The target is a GNAT family N-acetyltransferase from Chitinibacteraceae.

Target sequence: MILRAATGSDASFLLALRTDPMALKYMPLLKLDLAAMLTRIAAAAQEINLTESAELMYIIELDGVAVGMVGANQRSPMMRYTEVAYSLLPEWRGKGLATQALCLWIELLLSTGYRRLGALISAHNQPSLTLAARVGFVREGVLRQHFLIAGESQDQVVLGLLASEWPQTLQGSQNVPD

Starting minibinder sequence: SLNLEPLVKGLIDVFLDNPKVRDHGKKMKRLFTASPEMKKKVVKAVEEMIDDINNLDIDSPKALEKFFKKFMEVLKKQ

This is the structural model for those sequences.
């Protein structure tokens, strides 16, 4: 498995990820046309750094095949903070690939000098909440009615992962009491 | 309109990443970077072709070739 920066040639793949019913159930994804996606990819940062605030859009590749994406948004170079996201095509879910990709992504971000990674996950998205706990994210709170998705309010769970905690929280992927 | 330069860059990537049309991508890149005046013409040509972009099969070398020919025609009219 490798992670690589998206290019314009990934635009159709990234559009397909946004049309997935599971993604649309839990995320406020506006429909993008190809021109908008090409524009977004080209505006994204081409390297992981602490000098730009532009989003990161990376492709999850398994044996040369694009299977998903990892992302970083709300980047703050000054705070060394970013929110992270991931998505897999439906046929690649339930195989441990999301855990592998997210761990690689966390390692790349933290090795660059990020000190805190955030995640915002719908309270209804139990599979993603379970995954976040598995990779070591700590639940910090709930933003009530934070997103309006298909005309319905969805609470968002706020999670964080600290550089000082990595990789110690990875093996259990849970906040186990002492 | 001022933000259409990223769209041009994304289109150039589509062509450069496909070996069958890579030379067309190189030409688009040269035109885009040749001068401020040529850059404006390239951006305007792409602006006029947004509907063509939104209907483009970026995985088809035949579709990319057809798009490039139209792009050159539109650019010449600037």
């Amino acid at each position: 498995m490798i992670l690589r920066a998206a290019t314009g040639s990934d635009a159709s793949f990234l559009l397909a990820l946004r049309t997935d019913p599971m993604a649309l159930k839990y995320m406020p994804l506006l429909k993008l046309d190809l021109a908008a996606m090409l524009t977004r990819i080209a505006a994204a940062a081409q390297e992981i750094n602490l000098t730009e605030s532009a989003e990161l859009m990376y492709i999850i590749e398994l044996d040369g095949v694009a299977v998903g994406m990892v992302g970083a948004n709300q980047r703050s170079p000054m705070m060394r903070y970013t929110e992270v996201a991931y998505s897999l095509l439906p046929e690649w879910r339930g195989k441990g690939l999301a855990t592998q990709a997210l761990c690689l992504w966390i390692e790349l971000l933290l090795s660059t000098g990020y000190r805190r990674l955030g995640a915002l996950i719908s309270a209804h998205n139990q599979p993603s909440l379970t995954l976040a706990a598995r990779v070591g994210f700590v639940r910090e709170g709930v933003l009530r009615q934070h997103f309006l998705i298909a005309g319905e309010s969805q609470d968002q769970v706020v999670l964080g992962l600290l550089a000082s905690e990595w990789p110690q929280t990875l093996q259990g992927s849970q906040n186990v009491p002492d | 309109s001022l933000n259409l330069e990223p769209l041009v860059k994304g289109l150039i990537d589509v062509f450069l990443d496909n070996p069958k049309v890579r030379d067309h991508g190189k030409k688009m890149k040269r035109l885009f970077t040749a001068s401020p005046e040529m850059k404006k013409k390239v951006v305007k040509a792409v602006e006029e072709m947004i509907d063509d972009i939104n209907n483009l099969d970026i995985d088809s070398p035949k579709a990319l070739e057809k798009f490039f020919k139209k792009f050159m025609e539109v650019l010449k009219k600037q």

None of these binders has been made or assayed, and all structures and binding effects are computed predictions.

## Round 1: D17T

The swap D17T, in the binder's first helix, is predicted to be neutral. The aspartate hydrogen-bonds to target T7 and S9 and rests against S9. Threonine keeps only the bond to S9, while binder D13 gains one to the backbone of target G8. The loss and gain may offset each other. The starting sequence remains the working design.

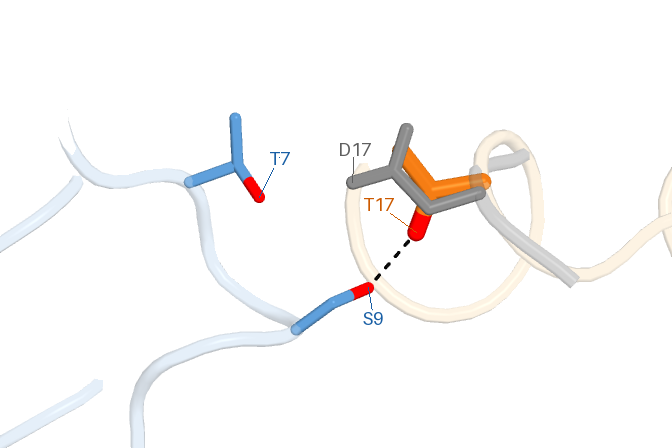
D17T beside target T7 and S9, with the old side chain in gray, the new one in orange and target residues in blue. The close-ups each come from a single predicted structure, whose polar contacts are dashed; only those that persist from model to model count as bonds in the text.

## Round 2: D17Y

D17Y leaves predicted binding about the same, and the aspartate stays. Tyrosine lies against target T7 without the aspartate's hydrogen bonds, and binder I58 loses contact with target L34. Those hydrogen bonds thus appear replaceable, a reminder that a visible interaction need not be an essential one.

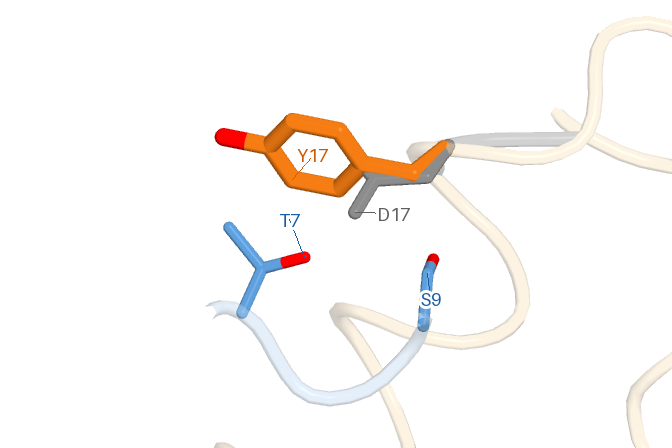
D17Y shown with target T7 and S9.

## Round 3: N54Q

In the binder's third helix, N54Q is predicted to impair binding severely. The asparagine sits against target D33 and hydrogen-bonds to it, as well as to the backbone of target L34 and A35. Glutamine retains only the bond to D33. It offers the same amide group, but its extra methylene probably carries that group out of register with the backbone. N54 is kept.

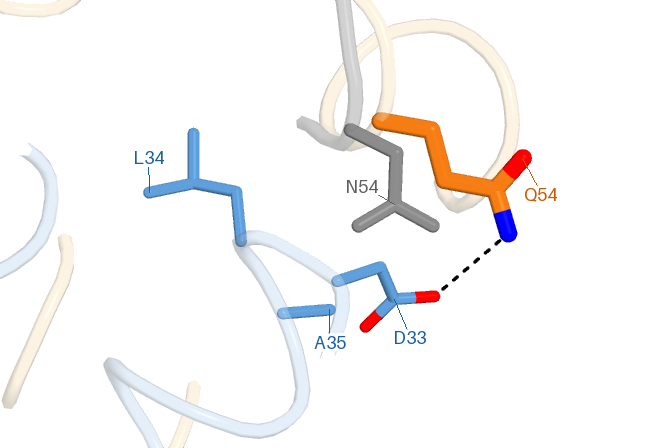
N54Q near target D33, L34 and A35.

## Round 4: V14N

With V14N, in the first helix, the design is a much poorer predicted binder. Valine nestles against target G8, where the lack of a side chain allows a close approach. The asparagine cannot be placed reliably, so its contacts are unknown. A polar amide may be costly to bury where a compact hydrophobic group fits. The working design keeps valine.

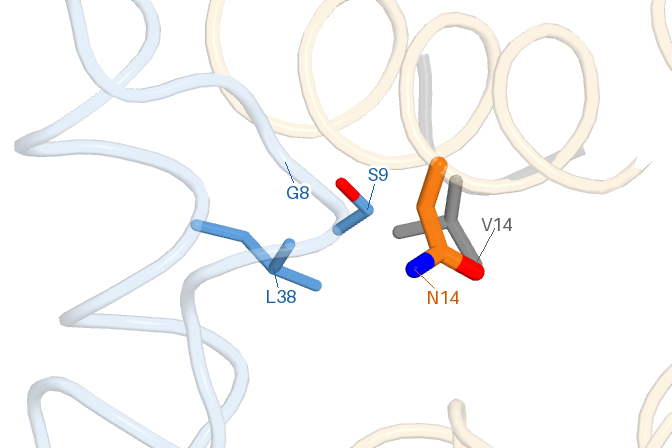
V14N with target G8, S9 and L38.

## Round 5: K9A

K9A, also in the first helix, is predicted to make little difference and is set aside. Lysine only grazes target A42, and alanine does the same. Since removing both length and charge has so little effect, this side chain seems to contribute little to the interface.

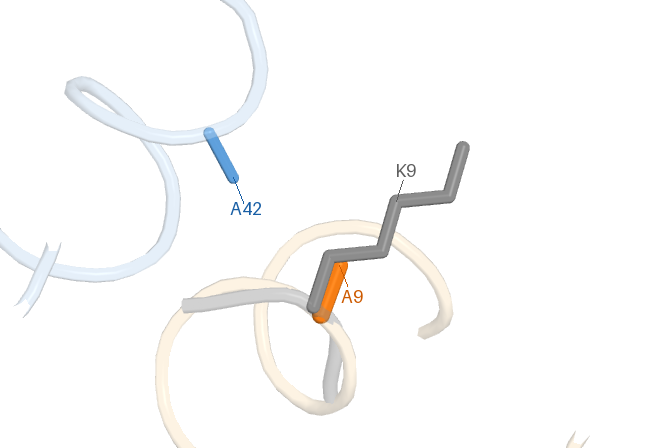
K9A next to target A42.

## Round 6: I50D

The third-helix swap I50D is predicted to be deleterious. Both side chains make only marginal contact with target A35, so the contacts do not explain the result. One possibility is that isoleucine supports the binder's own fold, which a charged residue with low helix propensity would unsettle. I50 stays.

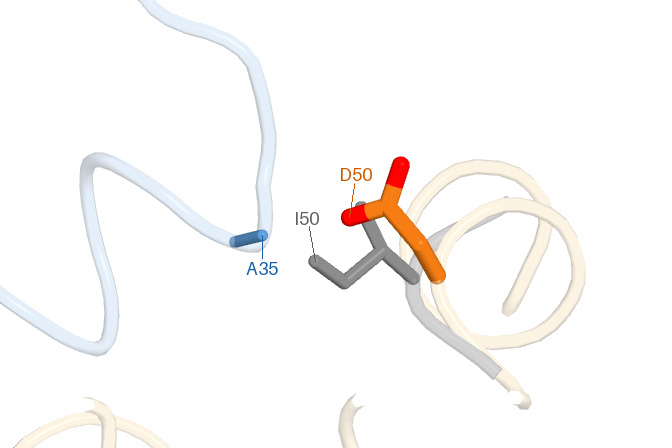
I50D alongside target A35.

## Round 7: D13L

D13L, in the first helix, is predicted to impair binding greatly and is discarded. The aspartate brushes target T7 and G8, whereas leucine brushes only G8. So small a change in contacts hardly accounts for the loss, though a bulky nonpolar group may be ill suited to a spot beside the target's polar backbone.

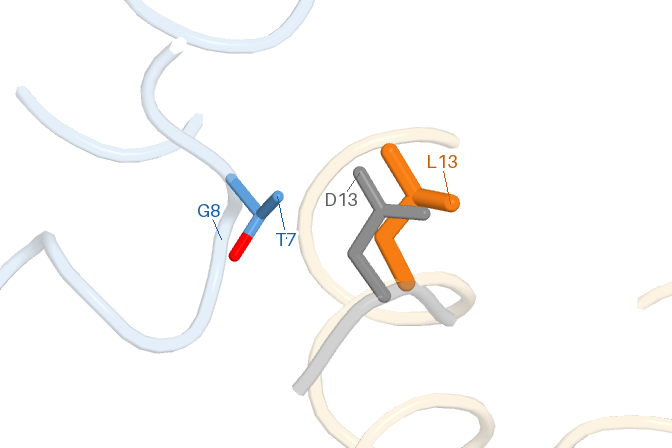
D13L with target T7 and G8.

## Round 8: N3P

N3P, near the start of the first helix, is predicted to improve binding. Where asparagine scarcely reaches target T39, proline settles against it, and neighboring binder L2 gains contacts with target A35, A36 and T39. Proline is often well tolerated in a helix's first turn, and its rigid ring may hold this end of the binder against the target. P3 enters the working design.

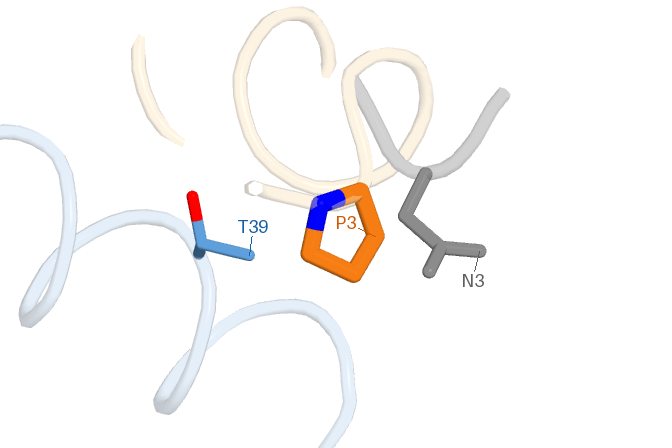
N3P beside target T39.

## Round 9: D13S

D13S yields a better predicted binder. In the working design, the aspartate only skims target G8, while serine hydrogen-bonds to that residue's backbone. Binder L2 loses its contact with target T39 along the way. A small, uncharged hydroxyl side chain plausibly fits beside the backbone more easily than aspartate or leucine does. S13 is carried forward with P3.

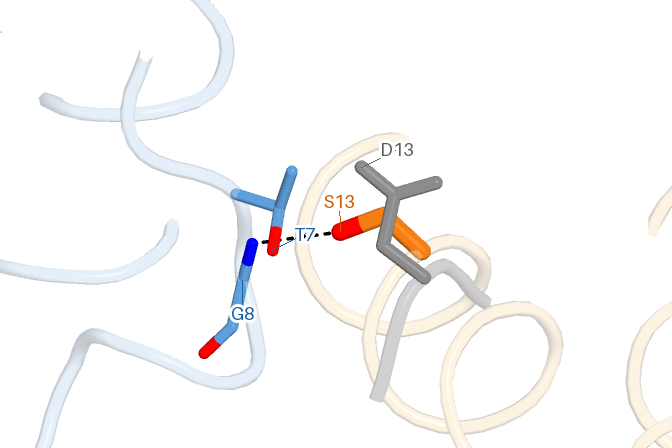
D13S near target T7 and G8.

## Round 10: L7I

The first-helix swap L7I is predicted to be strongly deleterious. Leucine fits against target A35 and L38, but isoleucine loses L38 and makes only glancing contact with A35 and T39. The two are isomers of similar hydrophobicity, so shape is the likely cause: branching nearer the backbone changes where the side chain can reach. L7 is retained.

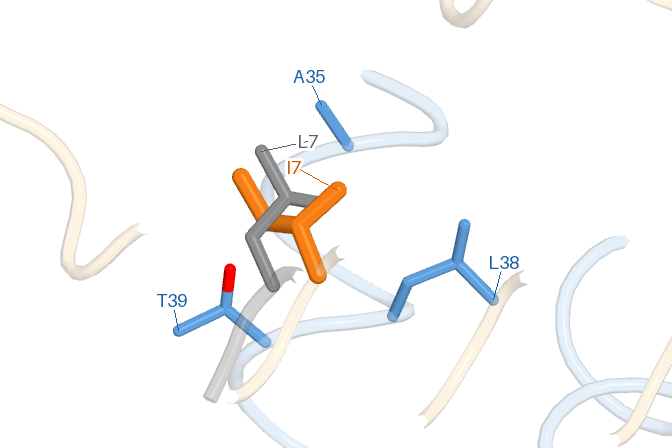
L7I with target A35, L38 and T39.

## Round 11: N55K

Predicted binding is essentially unchanged by N55K, in the third helix. Neither asparagine nor lysine makes a lasting contact with the target, despite sitting next to binder N54. The added positive charge apparently finds no partner, and the swap is not adopted.

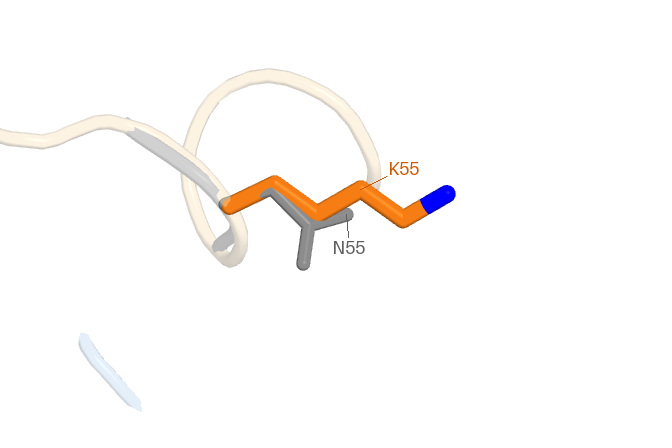
N55K, with no target residue close enough to be drawn.

## Round 12: L7F

L7F makes the design a far poorer predicted binder. Phenylalanine keeps leucine's contacts with target A35 and L38 and adds T39, which binder L2 also regains. The contacts alone therefore do not explain the loss. The rigid ring may fit awkwardly in a space that suits leucine, since touching more of the target does not guarantee a closer match. Leucine stays.

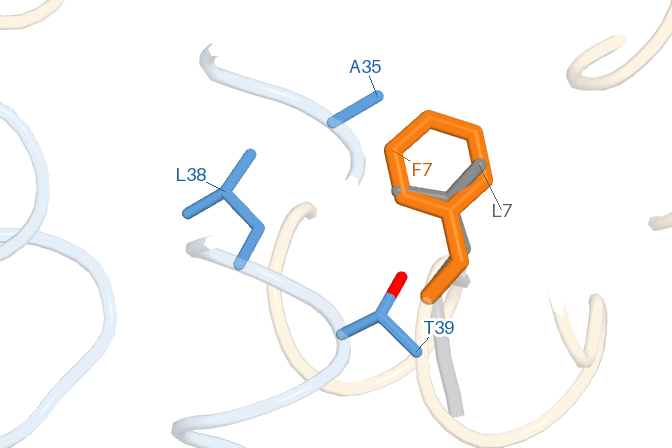
L7F beside target A35, L38 and T39.

## Round 13: K9M

K9M is predicted to be neutral, so the working design keeps lysine. Methionine, like lysine and alanine, has only a faint contact with target A42. Charged, small and hydrophobic side chains all fare alike here, suggesting a tolerant position at the rim of the interface.

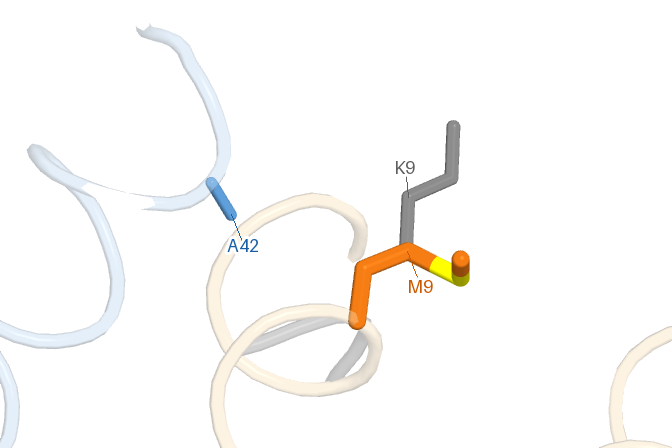
K9M shown with target A42.

## Round 14: L7Y

L7Y is predicted to impair binding sharply and is dropped. The modelled position of the tyrosine is too uncertain to say what replaces leucine's contacts with target A35 and L38. Taken with isoleucine and phenylalanine, the result suggests that this site selects for leucine's particular size and branching.

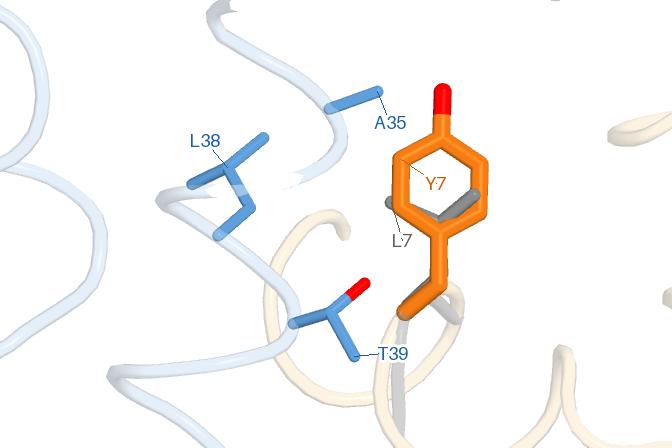
L7Y near target A35, L38 and T39.

## Round 15: N54D

N54D gives a poorer predicted binder. Aspartate has nearly the shape of asparagine, and it still lies against target D33 and hydrogen-bonds to the backbone of L34 and A35. However, the hydrogen bond to D33 gives way to a close approach of negative charges, which probably repel. The loss is smaller than with glutamine, hinting that the backbone bonds are especially valuable. N54 remains.

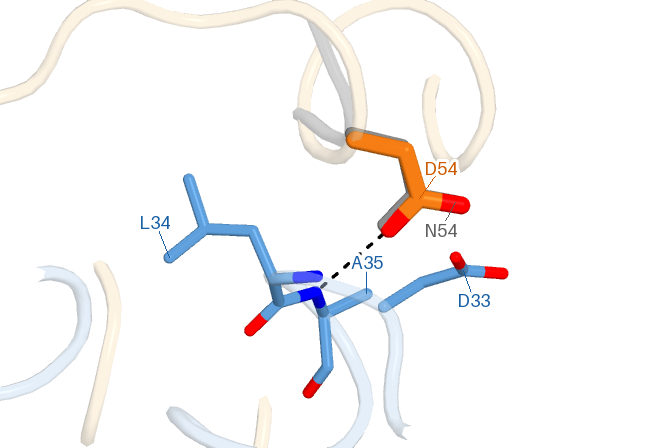
N54D with target D33, L34 and A35.

## Round 16: S13K

The swap S13K is predicted to be highly deleterious. Lysine leans on target T7 and gives up serine's hydrogen bond to the G8 backbone. Nearby, binder D17 no longer rests against target S9, and binder I58 loses target S12. As with leucine at this position, bulk is a likely culprit, perhaps nudging the surfaces apart. Serine is kept.

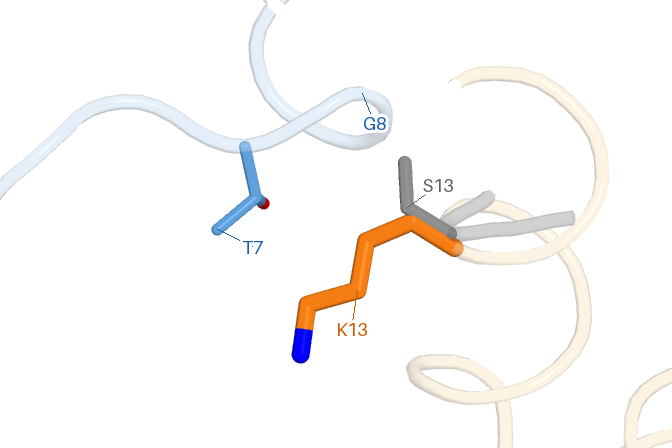
S13K beside target T7 and G8.

## Round 17: P6N

P6N, in the first helix, is predicted to be beneficial. Proline contacts target T39, and asparagine keeps that contact while extending to A42 and A43, although binder P3 no longer sits against T39. The gain may come from broader coverage of the target helix, from relaxing proline's constraint on the binder backbone, or from both. N6 joins the working design.

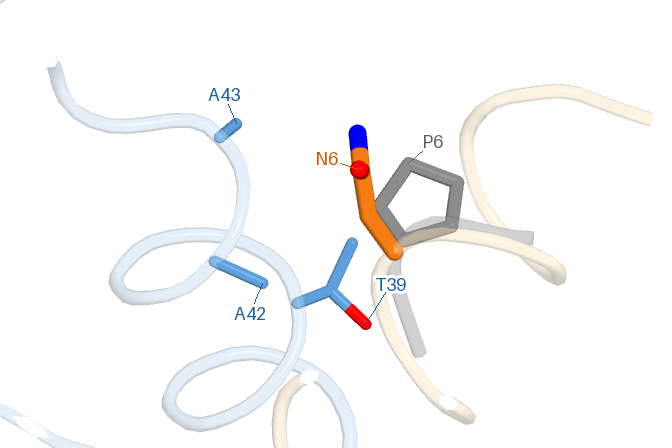
P6N with target T39, A42 and A43.

## The resulting design

The best design carries N3P, P6N and D13S. It is a far better predicted binder than the starting sequence, and its interface is modelled with confidence.

Final sequence: SLPLENLVKGLISVFLDNPKVRDHGKKMKRLFTASPEMKKKVVKAVEEMIDDINNLDIDSPKALEKFFKKFMEVLKKQ

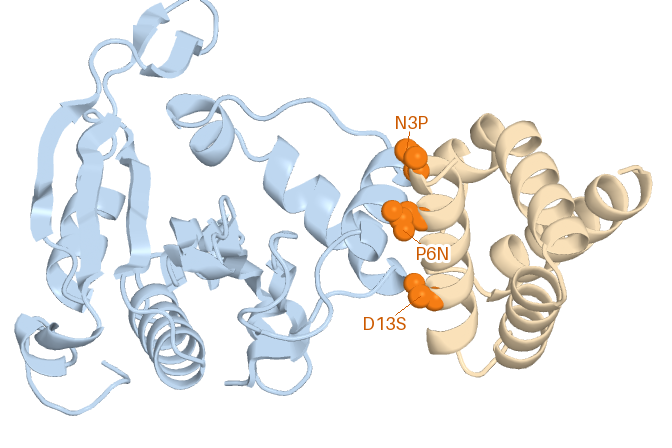
The whole final complex, with the target in pale blue, the binder in pale orange and the side chains that differ from the start as orange spheres.

## What the target favors

The predictions favor closely fitted hydrophobic side chains on the binder's first helix: leucine at position 7 against target A35 and L38, and valine at 14 against target G8. They also favor short, uncharged polar residues that can bond to the target's backbone: serine at 13 for G8, and asparagine at 54 for L34 and A35, where it also pairs with D33. Binder I53 against target A35, and binder I58 against target S9, S12 and L34, add to this surface, though neither is varied here.

Near the binder's N terminus, the predictions prefer proline at 3 and asparagine at 6, the latter reaching target T39, A42 and A43. Binder positions 9, 17 and 55 tolerate the swaps tried, even though D17 hydrogen-bonds to the target.

The binder changes to avoid, by these predictions, are isoleucine or an aromatic ring at 7, a bulky residue at 13, asparagine at 14, aspartate at 50, and extra length or negative charge at 54.